Shaping an antibody against a putative pre-16S rRNA nuclease

How does an antibody hold a surface where oily side chains, exposed backbone and charges of both signs lie side by side? Covering the oily parts is generally favorable, but every polar group taken out of water needs a new partner. That was the problem posed by a patch of helix, strand and loop on a putative pre-16S rRNA nuclease from the Parcubacteria group.

The target sequence was: MAALKQNYLGVDWGEKRIGLALGFAETKMALPFKTVSSLGELLAVIKAEEIEVIVLGNPQKLSGERSDNRKWLLFYSALKEKVSLPLYLQDERLSSKAVDALIGSKKDKVGRDEMAAAFILQAFFDSE

The starting antibody Fv, with its heavy (HC) and light (LC) variable domains, was: VH: DVQLQESGPSLVKPSQTLSLTCSVTGDYDSYSVWSWIRKFPGNRLEYMGYVSGSGYTKYNPSLKSRISITRDTSKNQYYLDLNSVTTEDTATYYCANYHLIYWGQGTLVTVSA VL: DIVLTQSPATLSVTPGNSVSLSCRASQSVNFHLHWYQQKSHESPRLLIKAASILQSGIPSRFSGSGSGTDFTLSINSVETEDFGMYFCQQDNKFPPTFGGGTKLEIK

Backbone model:
């Protein structure tokens, strides 16, 4: 029986930088991948990596302030319109301090944005 | 723009398999997952399931093992099979993209002896 | 499954007046709540996505608000083409589910 492979993309959205992580359904392991700077670049990665599931970080601790939520909501809405793929929100996010504690310094090979995306995707896998 | 069209028989006898085809045309490079939805008499809508580009499927548990959704990527066609139908499966059947933005026109299927 | 309860079941309105339609979820769906219009013999038409984002091509008299469990679709100055069924839909948890609908009819 051939195994069905689903490539997962974890997404940590920021206005200027979008952190990405890769994962597979078979391993349930999230790995930091790369950072892009626009929706257009994100769409290219989705196509190139044959992504079948997207896990997007939800900035719930910023809820209540309309301007912060609005930019994220516009991104989320544009992503739903452009991409016909399962799109899950991961409500739990690590703070910038938690990511910094794990990475230590910016000289490490793994960037902050990619690691945050990996934590988002890993939290999703762990909650399944 | 993406265009979807359902096709198949409008009448199916109880205990038989309901089989429908969704044909997809237009600009859909960014779409790889297609869904089936049905609307019962009385305006109740039910999401049935989807098939992904790799053939991964996910079905509404309410349909258990009666449902099968498959695809033929060379034809851009997506198929719904619903086994062992009863009169309670009488509904208008729609195909749509995953996020339910683009819908077919729907096809009424009546299950009757 | 997440149950979406819409109220009222039927809403009679004179064109030119404004209305609000309610959708309540049995558990939080965050912003994963969408609104559709369906007229007789037509497919559902997406109006509002993510609780508050107007879909391209939808008139600005439609707006959405709410988060979590309580959501509202508002139609400012109802026009004759607005009469029909309105459904809310969630995709926070699989399977996606729909509300039972609100019929908007002429008073």
């Amino acid at each position: 029986m051939a195994a069905l492979k689903q490539n997962y993309l974890g997404v940590d959205w920021g206005e200027k930088r979008i952190g990405l992580a890769l994962g597979f359904a078979e391993t349930k392991m999230a790995l930091p991948f790369k950072t892009v700077s626009s929706l257009g670049e994100l769409l290219a990665v989705i196509k190139a990596e044959e992504i079948e599931v997207i896990v997007l970080g939800n900035p719930q601790k910023l809820s209540g302030e309309r301007s912060d939520n609005r930019k994220w909501l516009l991104f989320y809405s544009a992503l739903k319109e452009k991409v016909s793929l399962p799109l899950y929100l991961q409500d739990e996010r690590l703070s910038s301090k938690a990511v910094d504690a794990l990475i230590g310094s910016k000289k490490d090979k793994v960037g902050r944005d990619e690691m945050a995306a990996a934590f988002i995707l890993q939290a999703f896998f762990d909650s399944e | 723009d993406v265009q979807l069209q359902e096709s198949g028989p409008s009448l199916v006898k109880p205990s038989q398999t309901l089989s429908l085809t969704c044909s997809v045309t237009g600009d859909y490079d960014s779409y790889s997952v297609w869904s089936w939805i049905r609307k019962f008499p009385g305006n109740r809508l039910e999401y049935m399931g989807y098939v992904s580009g790799s053939g991964y499927t996910k079905y509404n548990p309410s349909l258990k093992s009666r449902i099968s959704i498959t695809r033929d990527t060379s034809k851009n066609q997506y198929y719904l099979d619903l086994n062992s139908v009863t009169t309670e499966d009488t509904a208008t059947y729609y195909c749509a993209n995953y996020h339910l933005i683009y819908w077919g026109q729907g096809t009424l299927v009546t299950v009757s002896a | 499954d997440i149950v979406l309860t819409q109220s009222p079941a039927t809403l009679s309105v004179t064109p030119g007046n404004s209305v609000s339609l309610s959708c309540r979820a049995s558990q939080s769906v965050n912003f994963h709540l969408h609104w559709y219009q369906q007229k007789s013999h037509e497919s559902p038409r997406l109006l509002i996505k993510a609780a508050s984002i107007l879909q391209s091509g939808i008139p600005s008299r439609f707006s959405g608000s709410g988060s979590g469990t309580d959501f509202t679709l508002s139609i400012n100055s109802v026009e004759t083409e607005d009469f029909g069924m309105y459904f809310c839909q969630q995709d926070n948890k699989f399977p996606p589910t729909f509300g039972g609908g609100t019929k908007l009819e002429i008073k």

All structures and outcomes here were computed predictions, untested by experiment. Antibody residues carry HC or LC, and residues without a chain label belong to the target. Numbering runs sequentially along each chain and follows no antibody scheme. Each trial was built on the best design so far, called the template.

The first trial made LC p.Ser52Asp, and the antibody was predicted to stick better than the starting design. In CDR-L2, the serine had only grazed the target's Leu73, whereas the aspartate formed salt bridges with Arg66 and Arg70. Contacts also shifted elsewhere, but placing a carboxylate beside two arginines was the likeliest source of the gain. This variant became the template.

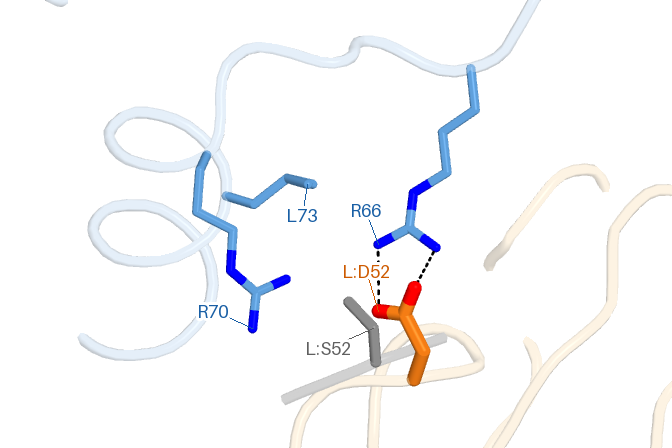
LC p.Ser52Asp is shown with the old side chain in gray, the new one in orange, and target Arg66, Arg70 and Leu73 in blue. Here and below, any dashes link polar atoms that lie close in one sampled model; the text follows the consensus of the predictions, so the two can differ.

For the combination of HC p.Tyr50Trp, HC p.Ser54Leu, HC p.Tyr102Asp and LC p.Ile53Asn, the computed verdict was a severely impaired binder. In the template, HC Ser54 had hydrogen-bonded to Glu52, HC Tyr102 had bonded to the Glu81 backbone, and LC Ile53 had rested against Leu73 and Ser77, while HC Tyr50 scarcely met Pro86. The variant could not be placed reliably. Losing hydroxyls and an oily contact may have hurt, but no single mutation could be blamed.

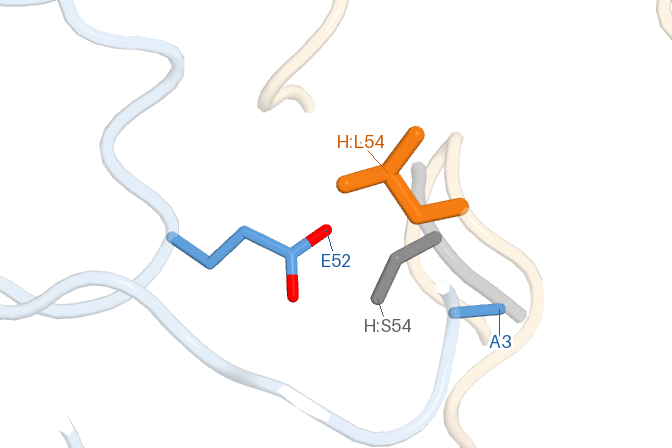
HC p.Ser54Leu is laid onto the template's pose near target Ala3 and Glu52.

With HC p.Ser32Asn, HC p.Ser52Tyr, HC p.Gly53Tyr and LC p.His32Tyr together, predicted affinity fell sharply. HC Ser52 had hydrogen-bonded to Glu52, and LC His32 had bonded to Tyr76 while leaning on Leu89; the other two positions had made only glancing contact. No trustworthy pose emerged, so crowding by three new aromatic rings remained only a plausible guess.

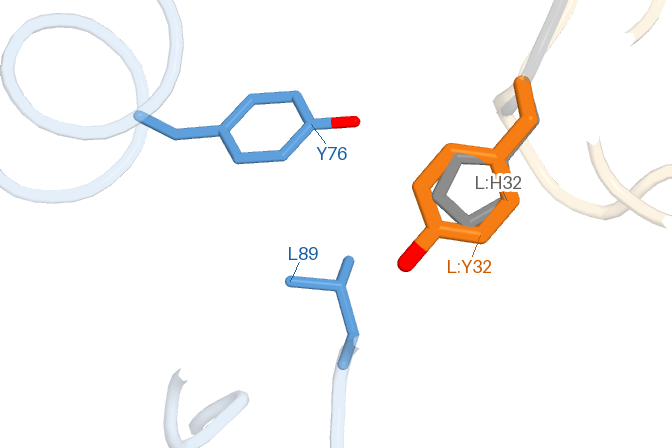
LC p.His32Tyr is laid onto the template's pose beside target Tyr76 and Leu89.

Set against the template, HC p.His99Leu was modelled as binding far more weakly. This CDR-H3 histidine had lain against Lys80 and hydrogen-bonded to the backbone of Val83 and Leu85. The variant's position on the target was uncertain, but a leucine side chain cannot form such bonds, which suggested that this spot needed polar atoms as well as bulk.

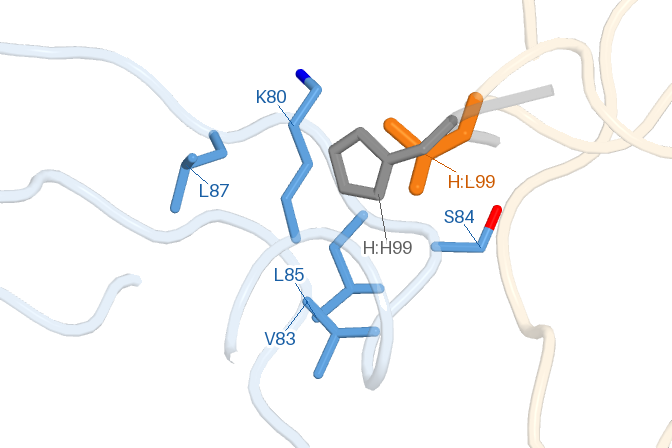
HC p.His99Leu appears among target Lys80, Val83, Ser84, Leu85 and Leu87.

Next came LC p.Phe31Val, and expected affinity worsened. The CDR-L1 phenylalanine had nestled among Arg66, Trp72, Tyr76 and Leu89, while valine kept no lasting contact. Although both are hydrophobic, the short branched side chain apparently lacked the reach to cover this partly aromatic patch.

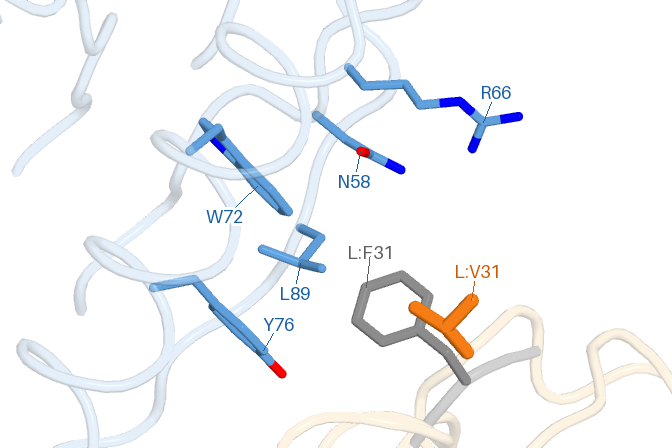
LC p.Phe31Val is drawn with target Arg66, Trp72, Tyr76 and Leu89.

HC p.Tyr56Arg left the predicted hold on the target tighter. The CDR-H2 tyrosine had rested on Gln6. Arginine kept that contact, reached Leu4 and formed a salt bridge with Glu52, so it probably helped by offering both a long stem for packing and a complementary charge at its tip. The mutation joined the template.

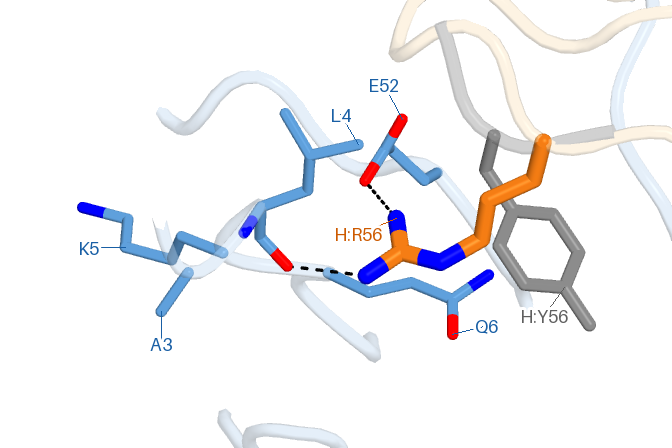
HC p.Tyr56Arg is shown near target Leu4, Gln6 and Glu52.

The antibody bearing HC p.Val33Ala was predicted to stick about as well as the template. This CDR-H1 position lost its packing against Leu85 and Pro86 but kept its hydrogen bonds to Ser84. Those bonds came from the antibody's backbone, which may explain why trimming the side chain mattered so little. The template kept its valine.

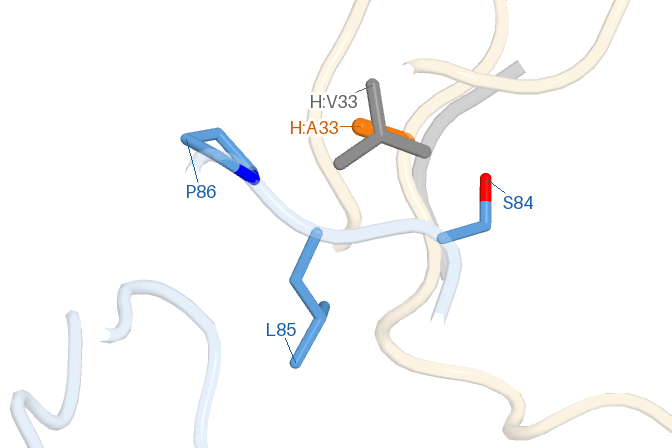
HC p.Val33Ala appears beside target Ser84, Leu85 and Pro86.

For LC p.Asn30Glu, the computed verdict was a roughly equivalent binder. The CDR-L1 asparagine had merely brushed Gly64, and glutamate found no steady partner, so the added charge seemed to have nothing to work with. The mutation was not kept.

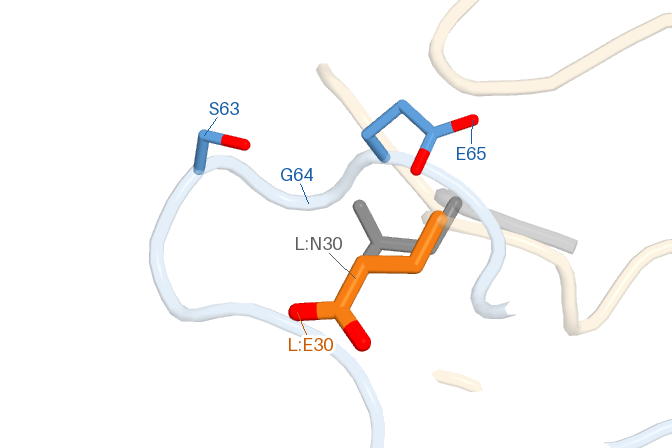
LC p.Asn30Glu is drawn near target Ser63, Gly64 and Glu65.

With HC p.Val33Asp, predicted affinity went down. Like alanine, aspartate preserved the backbone bonds to Ser84 and gave up the packing against Leu85 and Pro86. Since alanine had been tolerated, the likely cost was a charge placed beside nonpolar residues. HC Ser54 also lost its backbone bond to Glu52, but that had happened without evident penalty in the preceding trial.

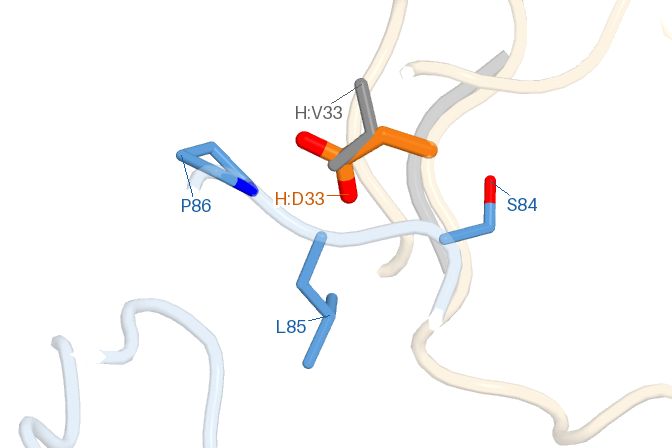
HC p.Val33Asp is shown with target Ser84, Leu85 and Pro86.

The LC p.Asn30Ser variant and the template were modelled as binding about equally. The faint touch on Gly64 gave way to no stable contact, and the template stayed unchanged. With both a small neutral residue and a longer acidic one tolerated, this position looked peripheral.

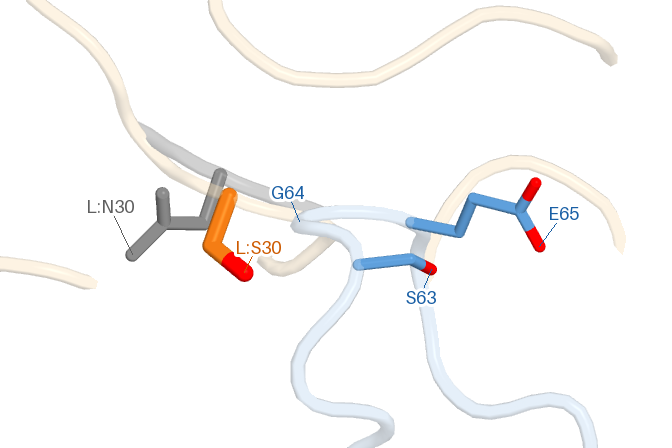
LC p.Asn30Ser appears near target Ser63, Gly64 and Glu65.

Then came HC p.Ser32Leu, and expected affinity worsened. The CDR-H1 serine had only skimmed Ser84 and Leu85, whereas leucine settled against Ser84. The contacts did not explain the loss, though a larger side chain may have strained the loop.

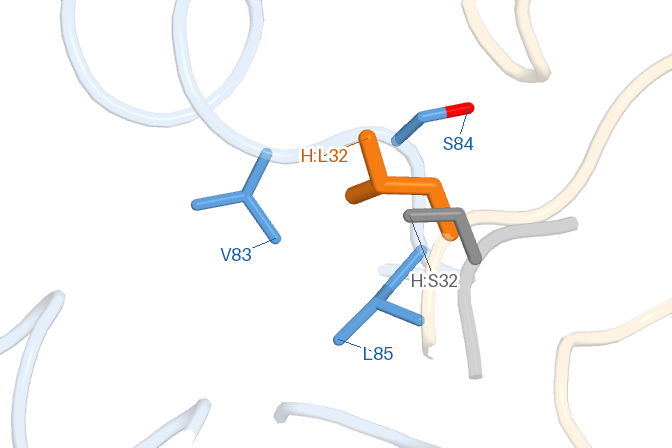
HC p.Ser32Leu is drawn beside target Val83, Ser84 and Leu85.

Together, HC p.Ser32Tyr, HC p.Ser52Lys, HC p.Ser54Leu and LC p.Phe31Leu left the predicted hold much looser. HC Tyr32 gained a hydrogen bond to the Lys82 backbone and lay against Val83 and Ser84. However, HC Leu54 lost the serine's bonds to Glu52, and HC Lys52 formed no salt bridge to compensate. LC Leu31 also surrendered the ring's packing against Arg66, Tyr76 and Leu89. These losses probably outweighed the gain, though their shares could not be separated.

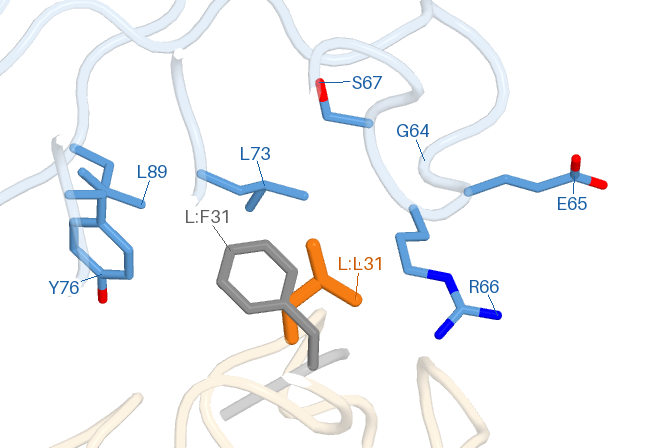
LC p.Phe31Leu is shown among target Arg66, Ser67, Leu73, Tyr76 and Leu89.

The antibody bearing HC p.Gly53Ser was predicted to stick less well than the template. Glycine had just reached Glu52, serine made no steady contact, and neighboring HC Ser54 lost its backbone bond to that glutamate. Because losing that bond had been tolerated before, an unfavorable change in the shape of CDR-H2 was only a tentative explanation.

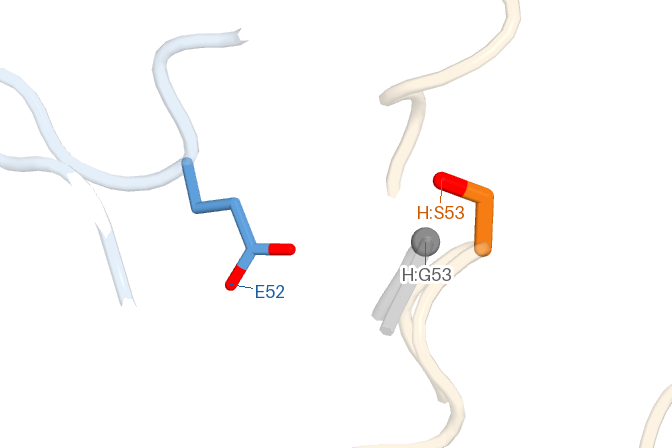
HC p.Gly53Ser appears with target Glu52.

For LC p.Gln55His, the computed verdict was a comparable binder. The CDR-L2 glutamine had hardly engaged Glu81, while histidine both hydrogen-bonded to it and pressed against it. Perhaps the new bond only repaid the cost of displacing water from the carboxylate. Glutamine stayed in the template.

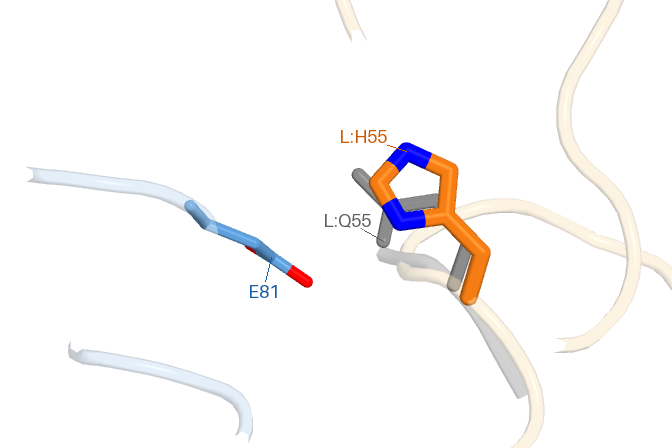
LC p.Gln55His is drawn beside target Glu81.

With HC p.Tyr102Val, predicted affinity stayed about the same. The CDR-H3 tyrosine's hydrogen bond to the Glu81 backbone disappeared, as did the bond from HC His99 to Val83, and valine supplied no replacement. Neither bond therefore seemed essential. The mutation was not carried forward.

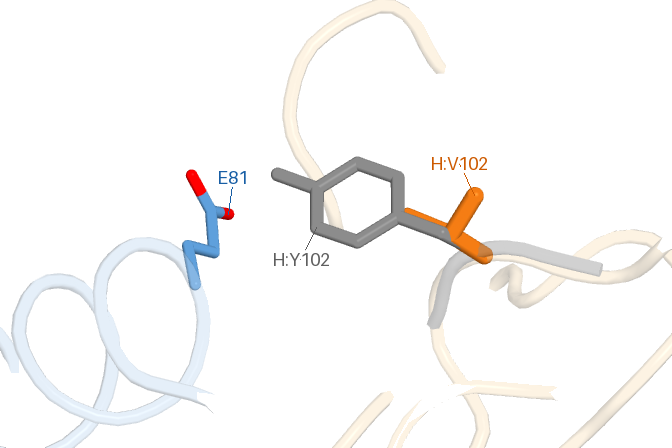
HC p.Tyr102Val is shown near target Glu81.

Set against the template, the variant combining HC p.Ser32Ala, HC p.Val33Ala, HC p.Gly53Pro and LC p.His32Gln was modelled as binding more tightly. HC Ala32 only brushed Ser84, and HC Ala33 kept the backbone-to-backbone bond with that residue while shedding valine's other contacts. HC Pro53 now lay against Leu85, and LC Gln32 traded histidine's packing against Leu89 for a hydrogen bond to Tyr76. Elsewhere, HC Tyr31 gained bonds to the backbone of Glu50 and Ile51, and HC Tyr50 settled onto Pro86, although HC Tyr98 and HC Tyr102 lost hydrogen bonds.

Small CDR-H1 residues and a rigid proline may have let the loops seat differently. No one mutation could claim the credit, and HC p.Val33Ala alone had been neutral. All four entered the template.

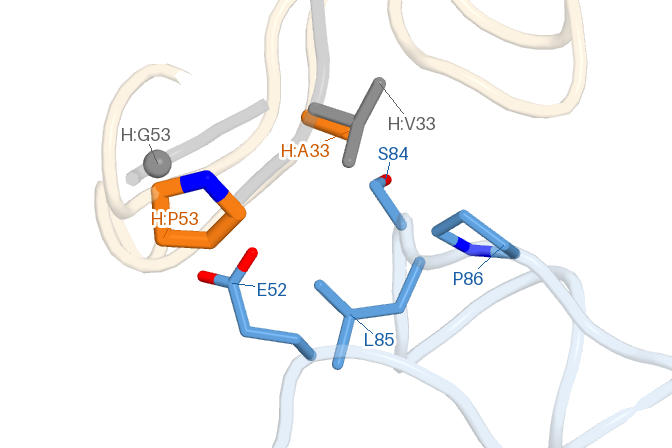
HC p.Val33Ala and HC p.Gly53Pro appear with target Glu52, Ser84, Leu85 and Pro86.

On this template, LC p.Gln55His left the predicted hold much as it was. Here glutamine had hydrogen-bonded to Glu81 and histidine only grazed it, the reverse of the earlier comparison. Since neither gaining nor losing the bond changed much, it probably contributed little. Glutamine was retained.

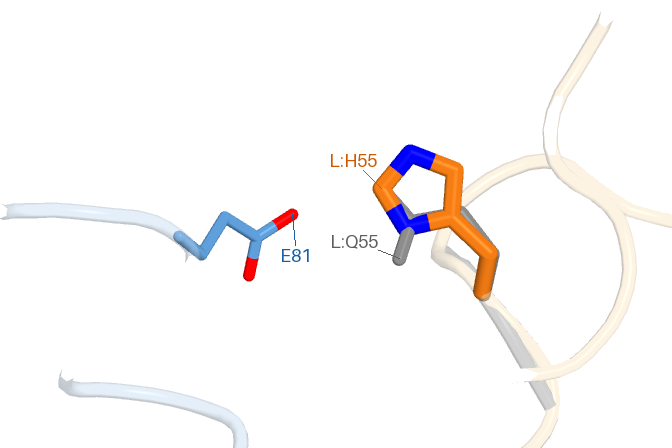
LC p.Gln55His is shown with target Glu81.

The best design overall thus carried LC p.Ser52Asp, HC p.Tyr56Arg, HC p.Ser32Ala, HC p.Val33Ala, HC p.Gly53Pro and LC p.His32Gln. It was predicted to bind far better than the starting antibody, and its interface was modelled with confidence.

Its sequence was: VH: DVQLQESGPSLVKPSQTLSLTCSVTGDYDSYAAWSWIRKFPGNRLEYMGYVSPSGRTKYNPSLKSRISITRDTSKNQYYLDLNSVTTEDTATYYCANYHLIYWGQGTLVTVSA VL: DIVLTQSPATLSVTPGNSVSLSCRASQSVNFQLHWYQQKSHESPRLLIKAADILQSGIPSRFSGSGSGTDFTLSINSVETEDFGMYFCQQDNKFPPTFGGGTKLEIK

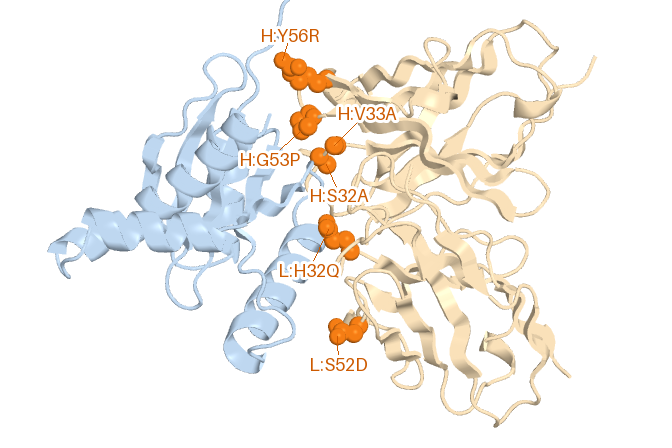
The whole final complex shows the target in pale blue and the antibody in pale orange, with side chains that differ from the start as orange spheres.

So what did this target want? At the center, the predictions favored polar partners for the loop from Val83 to Pro86, supplied by HC His99 and the backbone of HC Ala33, with HC Tyr98, HC Tyr50 and HC Pro53 covering its nonpolar parts. They favored an aromatic ring at LC position 31, against Trp72, Tyr76 and Leu89. Serines at HC positions 52 and 54 paired with Glu52, and LC Gln32 with Tyr76, although these positions were only ever changed in groups.

Around that center, the predictions favored complementary charges. An acid at LC position 52 met Arg70, while LC Asp91 and LC Lys49, both untested, paired with Lys80 and Glu81 respectively. Arginine helped at HC position 56, though its salt bridge to Glu52 was absent from the final model. LC positions 30 and 55 and HC position 102 tolerated the substitutions tried.

What the predictions discouraged was leucine in place of HC His99, a smaller aliphatic residue in place of LC Phe31, an acid at HC position 33, bulk at HC position 32, and serine at HC position 53. They favored compact residues at HC positions 32, 33 and 52 to 54, and new charge where an opposite charge lay within reach.